The target is a TerD domain-containing protein.

Target sequence: MGLGWEPAYRGKDIDLDASVIAYGPQRNHIDSCYFGKLQIVNGAIRHHGDNLTGEGGGDDEVITVDLGRLPMDVTGLVFTVNSFSGQKFTEVAKAYCRLLDATTGEELVRFDLTGAEAQTGVIMAKLIRQFSGEWEMTAMGDFVKSRTVRGMVKPAAQAL

Starting minibinder sequence: GRNRISRRDLKRIVYKILAAAQSFVRNGLEEADRTLPVDDEDEDYDEDDEDNLEVLQDNVDDFSDRFGADITTEVRDGYVYLSIRKQ

Co-folded model of the target and the binder:
Amino acid sequence: MGLGWEPAYRGKDIDLDASVIAYGPQRNHIDSCYFGKLQIVNGAIRHHGDNLTGEGGGDDEVITVDLGRLPMDVTGLVFTVNSFSGQKFTEVAKAYCRLLDATTGEELVRFDLTGAEAQTGVIMAKLIRQFSGEWEMTAMGDFVKSRTVRGMVKPAAQAL
Amino acid sequence: GRNRISRRDLKRIVYKILAAAQSFVRNGLEEADRTLPVDDEDEDYDEDDEDNLEVLQDNVDDFSDRFGADITTEVRDGYVYLSIRKQ
Repeated sequence: MGLGWEPAYRGKDIDLDASVIAYGPQRNHIDSCYFGKLQIVNGAIRHHGDNLTGEGGGDDEVITVDLGRLPMDVTGLVFTVNSFSGQKFTEVAKAYCRLLDATTGEELVRFDLTGAEAQTGVIMAKLIRQFSGEWEMTAMGDFVKSRTVRGMVKPAAQAL
Repeated sequence: GRNRISRRDLKRIVYKILAAAQSFVRNGLEEADRTLPVDDEDEDYDEDDEDNLEVLQDNVDDFSDRFGADITTEVRDGYVYLSIRKQ
């Protein structure tokens, strides 16, 4: 199973970053996948990098998660978007993020970031490993004042 | 001011610091220094210059933790002075 999301960039100097933060059973931070660290959890979570050509169509940033390859001590995943360039989402045009089931092509959740909230970060969704071993997804949309994934680690842990 | 970095240079500088830290660890170095030029002109400078320095510092701190190294930066007079030392 793979997951992907896309922050669409509109306007000059806007740079949005997609990230996935992995947590353990005590809400302990395990690692973060972002533009500065493209593979975490032994490659089970992979950032495919920016397409900097600026040519249109499709997701600008993609992170895939192979849920079946996650070790059992990874029990929470939080999906975030940050405005690296510092514009608040109220200043962003034609931006969105989404969670996709890669095996079916089904879009599980979609957030329109265009003119959303006057913040620089958003917690899009969380995945929590259930006692059965299945993963439960919760769509969120919680905005946070942070331009970096490092600043999302604590707020995201509190959402678990 | 003399101690500022534009948003246009910010991500490029963060990537250069990342690459330097990766090379430092891969090559088993005890120390490394880099001087990274940035745009000296103020034409496109924005009002968020202090926030840009905070973003830079956040990433430097993250890399320091991740690579187990003492990574420091100083931004002045059109340059970023990068120092990496083994902890």

All structures and effects on binding described here are inferred by computation, and none has been measured.

The first mutant, L10->A + N59->Q, is predicted to weaken binding greatly. In the starting design, L10 on the binder's first helix rests against target F84, while N59 on the second helix only grazes target Y34, F35, F84 and T148. The mutant cannot be placed reliably on the target. Alanine may be too short to cover the F84 ring, although the two swaps are not separated here. The starting design remains the running best.

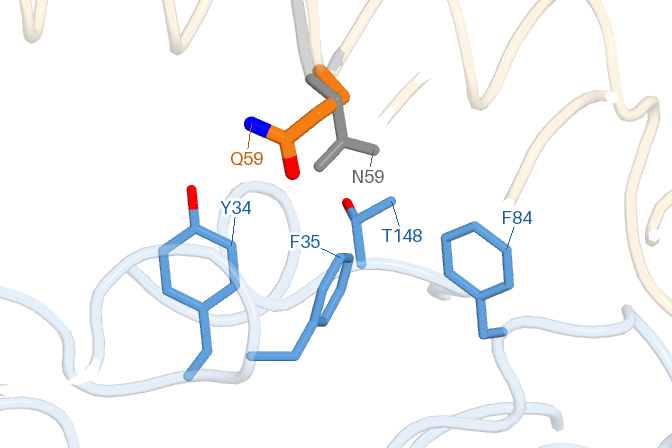
The N59->Q swap, overlaid on the earlier pose beside target Y34, F35, F84 and T148, with the old side chain gray, the new one orange and target residues blue. Each close-up shows one of several predicted models, with close polar atoms joined by dashes; the text counts only contacts that most of the models share.

With E50->A, the modelled interaction is essentially unchanged. Binder position 50 lies on the second helix, and neither glutamate nor alanine makes a lasting contact with the target, which probably explains the tolerance. The swap is not kept.

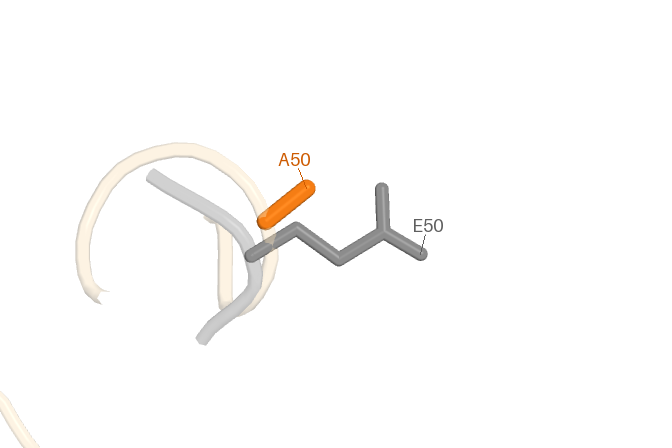
The E50->A swap, with no target residue near enough to draw.

The pair Y15->W + D62->Y is predicted to be very harmful. In the running best, binder Y15 lies against target F35, and binder D62 forms a hydrogen bond to target Y34 and a salt bridge with target R150. No dependable complex emerges for the mutant. Both swaps add bulk at the interface and one removes a charge, so either could be responsible.

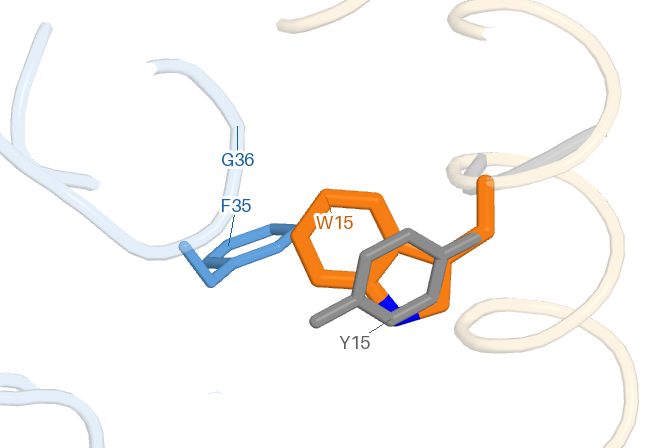
The Y15->W swap, superimposed on the earlier pose near target F35 and G36.

Under A32->K, the modelled interaction gets much weaker. A32 belongs to the binder's first strand and has no persistent contact with the target, yet the lysine mutant has no well-defined binding position. The contacts do not explain this; an effect on the binder's own fold is one possibility.

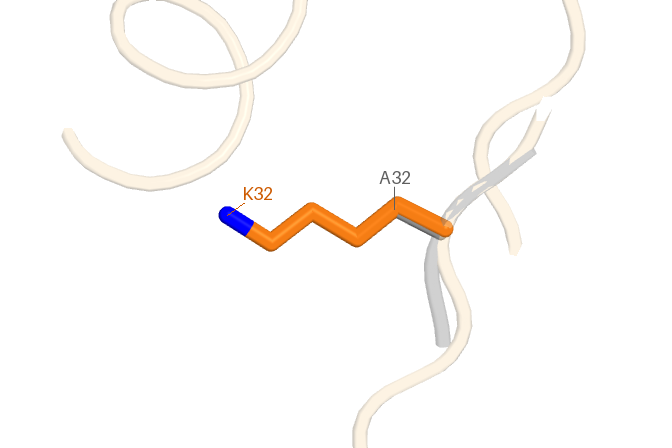
The A32->K swap, overlaid on the earlier pose, with no target residue in drawing range.

The mutant D40->S + D61->Y is predicted to strengthen binding. Binder position 40 is in a loop and engages the target neither before nor after. On the second helix, D61 only brushes target R150, whereas Y61 packs against it, and binder D58 gains packing with target T148. An aromatic ring offers a broad surface to arginine's flat guanidinium group and aliphatic stem, which makes the tyrosine a plausible contributor, though this pair alone cannot establish that. Both swaps enter the running best.

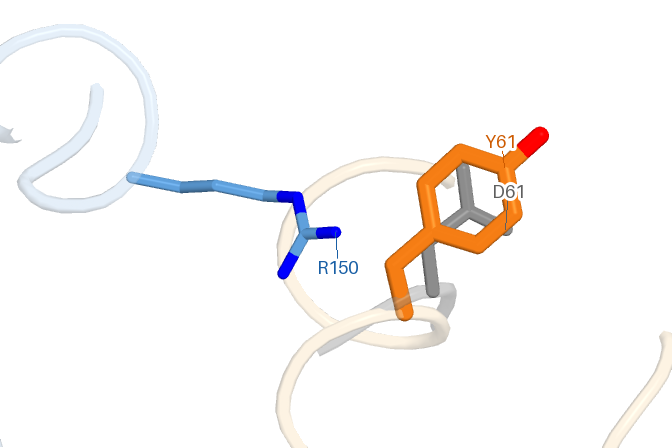
The D61->Y swap beside target R150.

Predicted binding falls sharply with L10->D. The binder leucine had covered target F84, and with aspartate the binder no longer docks convincingly. A short, charged side chain is a poor partner for a phenyl ring and is costly to shield from water. This result and the earlier alanine-containing mutant both suggest that position 10 needs a sizeable hydrophobic residue.

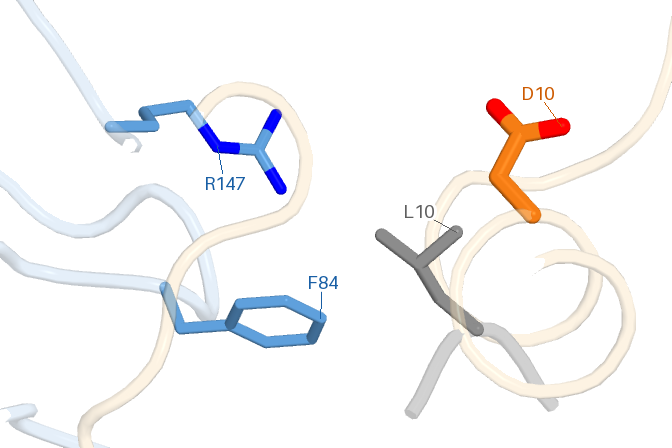
The L10->D swap, placed on the earlier pose with target F84 and R147.

The swap K11->M is predicted to be severely harmful. In the running best, binder K11 forms salt bridges with target D15, D17 and D50 and packs against target D15, F35, L52 and F84. The mutant yields no trustworthy binding arrangement. Methionine preserves a long, flexible chain but lacks the ammonium group, so the likely cost is leaving a cluster of target carboxylates without a partner.

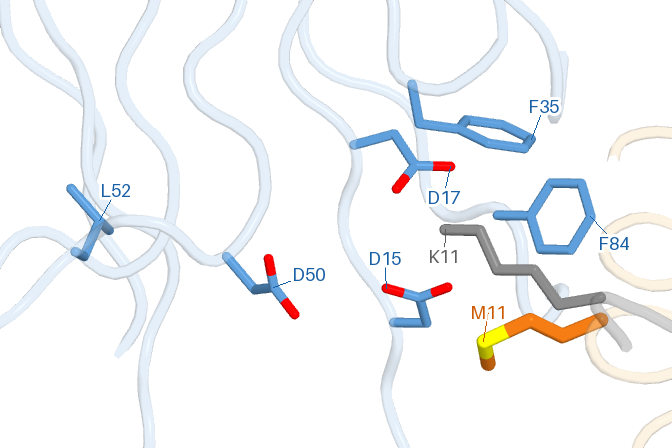
The K11->M swap among target D15, D17, F35, D50, L52 and F84.

With R66->V, the modelled interaction gets weaker. R66, on the binder's second helix, donates a hydrogen bond to the backbone of target G36 and lies against target K37 despite their like charges. Valine keeps the K37 packing but loses both the hydrogen bond and the repulsion. Elsewhere, binder R7 and V14 gain contact with target S85 and F84, respectively, while binder K11 loses its salt bridge to target D17 and its packing with F35 and L52. The short, branched side chain, which is also less suited to a helix, may shift how the binder sits. R66 is retained.

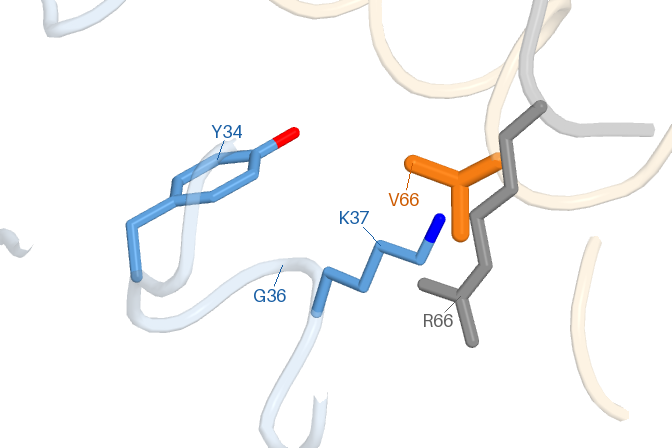
The R66->V swap near target Y34, G36 and K37.

Combining V14->E + D62->E is predicted to weaken binding substantially. Binder V14 had rested on target F35, while binder D62 had hydrogen-bonded to target Y34 and met target R150 through both packing and a salt bridge. The mutant's placement is too uncertain to read new contacts from it. A carboxylate against F35 seems the more disruptive change, but the extra length at position 62 could also matter.

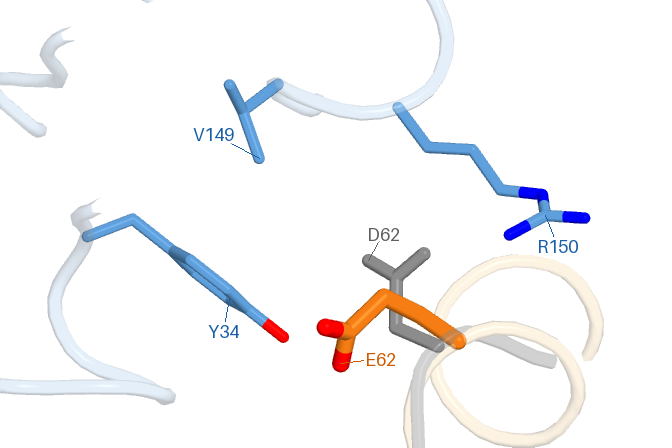
The D62->E swap, overlaid on the earlier pose with target Y34, V149 and R150.

The reversion Y61->D is predicted to be harmful. Packing against target R150 dwindles to a glancing contact, and binder D58 and D62 lose their packing with target T148 and R150, respectively. Because binder S40 is still present, this mutant isolates the contribution of the tyrosine. Aspartate might seem the natural partner for arginine, but from this position a ring that reaches R150 appears more useful than a charge that scarcely does. Y61 stays.

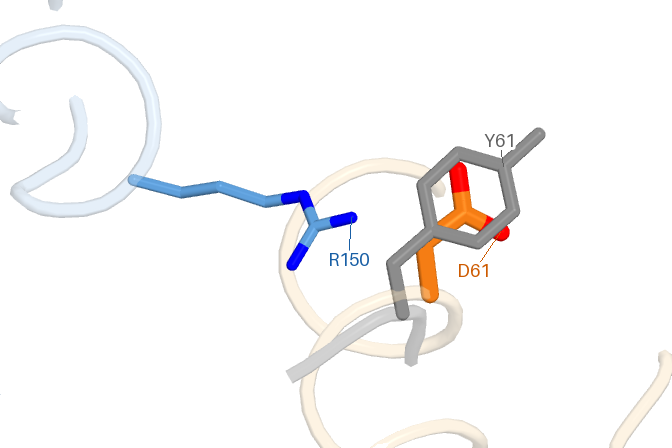
The Y61->D swap next to target R150.

After D51->E, the modelled interaction is far weaker. D51, on the binder's second helix, only skims target R147, and glutamate likewise only skims target K145 and R147. The losses occur on the first helix, where binder K11 gives up its salt bridge to target D50 and its packing with target L52, and binder Y15 loses a hydrogen bond to target D50. The binder may have shifted, but the local contacts do not account for so large an effect.

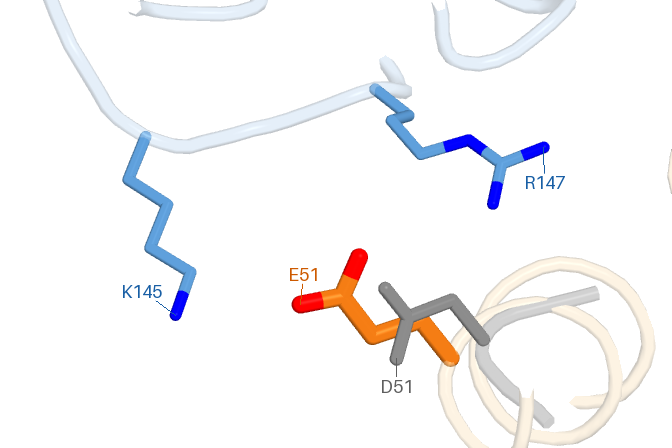
The D51->E swap with target K145 and R147.

The mutant V14->K is predicted to be highly harmful. Valine on the binder's first helix supplies a compact nonpolar surface for target F35, and with lysine no reliable complex is obtained. Mutants carrying either charge here have now fared badly, which suggests that the site calls for a small hydrophobic side chain.

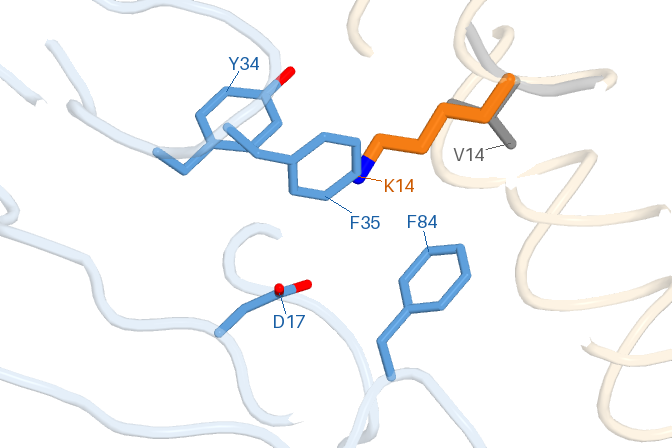
The V14->K swap, superimposed on the earlier pose among target D17, Y34, F35 and F84.

A large loss of predicted binding follows D65->W. D65, on the binder's second helix, forms a salt bridge with target R150, whereas tryptophan finds no stable target contact. The swap thus appears to surrender a charge pair for nothing in return. An aromatic ring packs against R150 from position 61, but that does not carry over to the next helical turn.

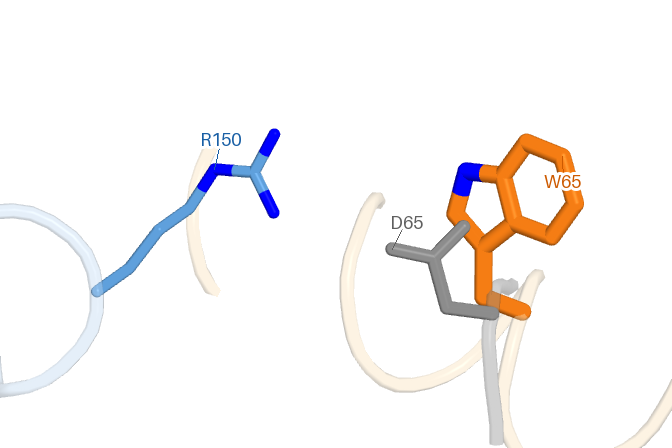
The D65->W swap alongside target R150.

With R66->Q, the modelled interaction gets stronger. Glutamine keeps the packing against target K37 without placing a positive charge beside it. The hydrogen bond to the target G36 backbone disappears, as does the one between binder D62 and target Y34. Relief of repulsion cannot be the whole explanation, since valine also removes the charge. Glutamine is longer, polar and more at home in a helix, and with it binder K11 keeps its contacts to target D17 and F35, which may account for the difference. Q66 joins the running best.

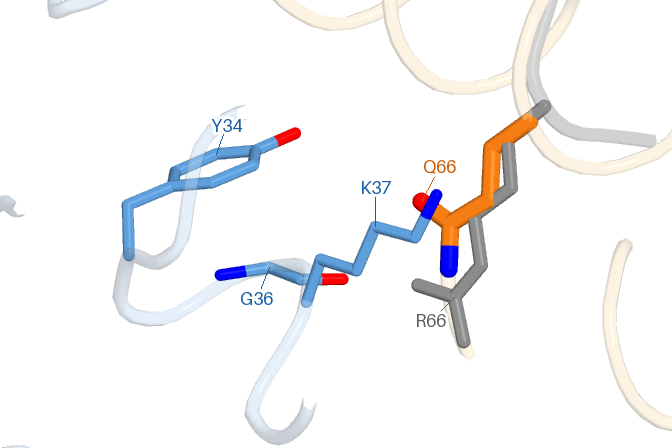
The R66->Q swap beside target Y34, G36 and K37.

The pair K11->E + N59->Y is predicted to weaken binding. Binder E11 still touches target F84, but the salt bridges to target D15 and D17 and the F35 packing are gone, and a negative charge now sits near D15. Binder Y59 packs against target Y34, F35, F84 and T148, which asparagine had hardly reached. Binder F63 also gains contact with target Y34, while binder V55 loses target F84. The penalty is milder than for K11->M, so the tyrosine may partly compensate, but it is not tested alone. Neither swap is kept.

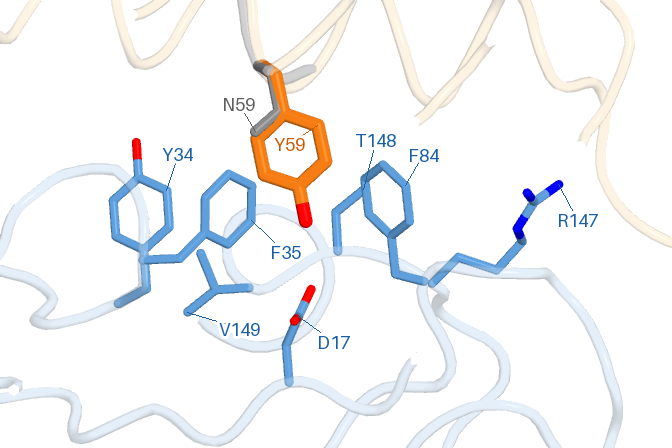
The N59->Y swap amid target residues including Y34, F35, F84 and T148.

The mutant D51->E + D62->L is predicted to be harmless, with no clear gain. Binder E51 now forms a salt bridge with target R147. Binder L62 loses the aspartate's salt bridge to target R150 but packs against both R150 and Y34, and binder D58 gains a salt bridge to R150 as binder D65 loses its own. These exchanges seem to balance. Since D51->E alone is very harmful in the earlier prediction, its effect apparently depends on context, here including both L62 and Q66. The running best is unchanged.

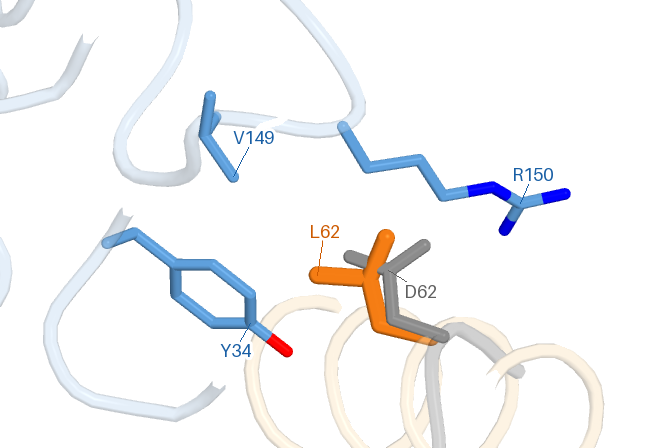
The D62->L swap near target Y34, V149 and R150.

The best design overall carries D40->S + D61->Y + R66->Q, and its confidently modelled interaction is much stronger than that of the starting design.

Final sequence: GRNRISRRDLKRIVYKILAAAQSFVRNGLEEADRTLPVDSEDEDYDEDDEDNLEVLQDNVYDFSDQFGADITTEVRDGYVYLSIRKQ

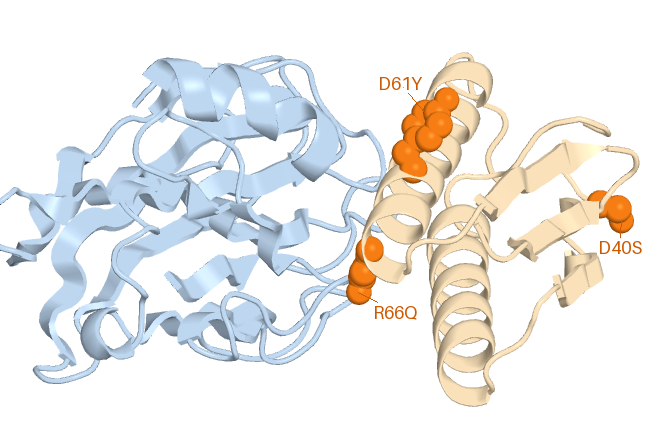
The whole final complex, with the target pale blue, the binder pale orange and the side chains that differ from the start as orange spheres.

For this target, the predictions favor a binder whose first helix presents hydrophobic side chains around a lysine. Binder L10 covers target F84, V14 and Y15 meet target F35, and L18 lies over target G36, while K11 runs past both rings to pair with target D15 and D17. Charges at binder positions 10 and 14, and loss of the positive charge at 11, are best avoided.

On the second helix, binder N52, V55 and D58 hold target R147 and T148 through hydrogen bonds and packing, although no swap tests them. Around target R150, the predictions favor a tyrosine at binder position 61 together with nearby acids, here D62 and D65. Leucine is tolerated at 62 in one combination, whereas tryptophan at 65 is strongly disfavored. Beside target K37, neutral, polar glutamine at binder position 66 is preferred to arginine or valine. Finally, sparse contact does not make a position safe to change: lysine at binder position 32 and an unaccompanied glutamate at 51 are both predicted to weaken binding greatly.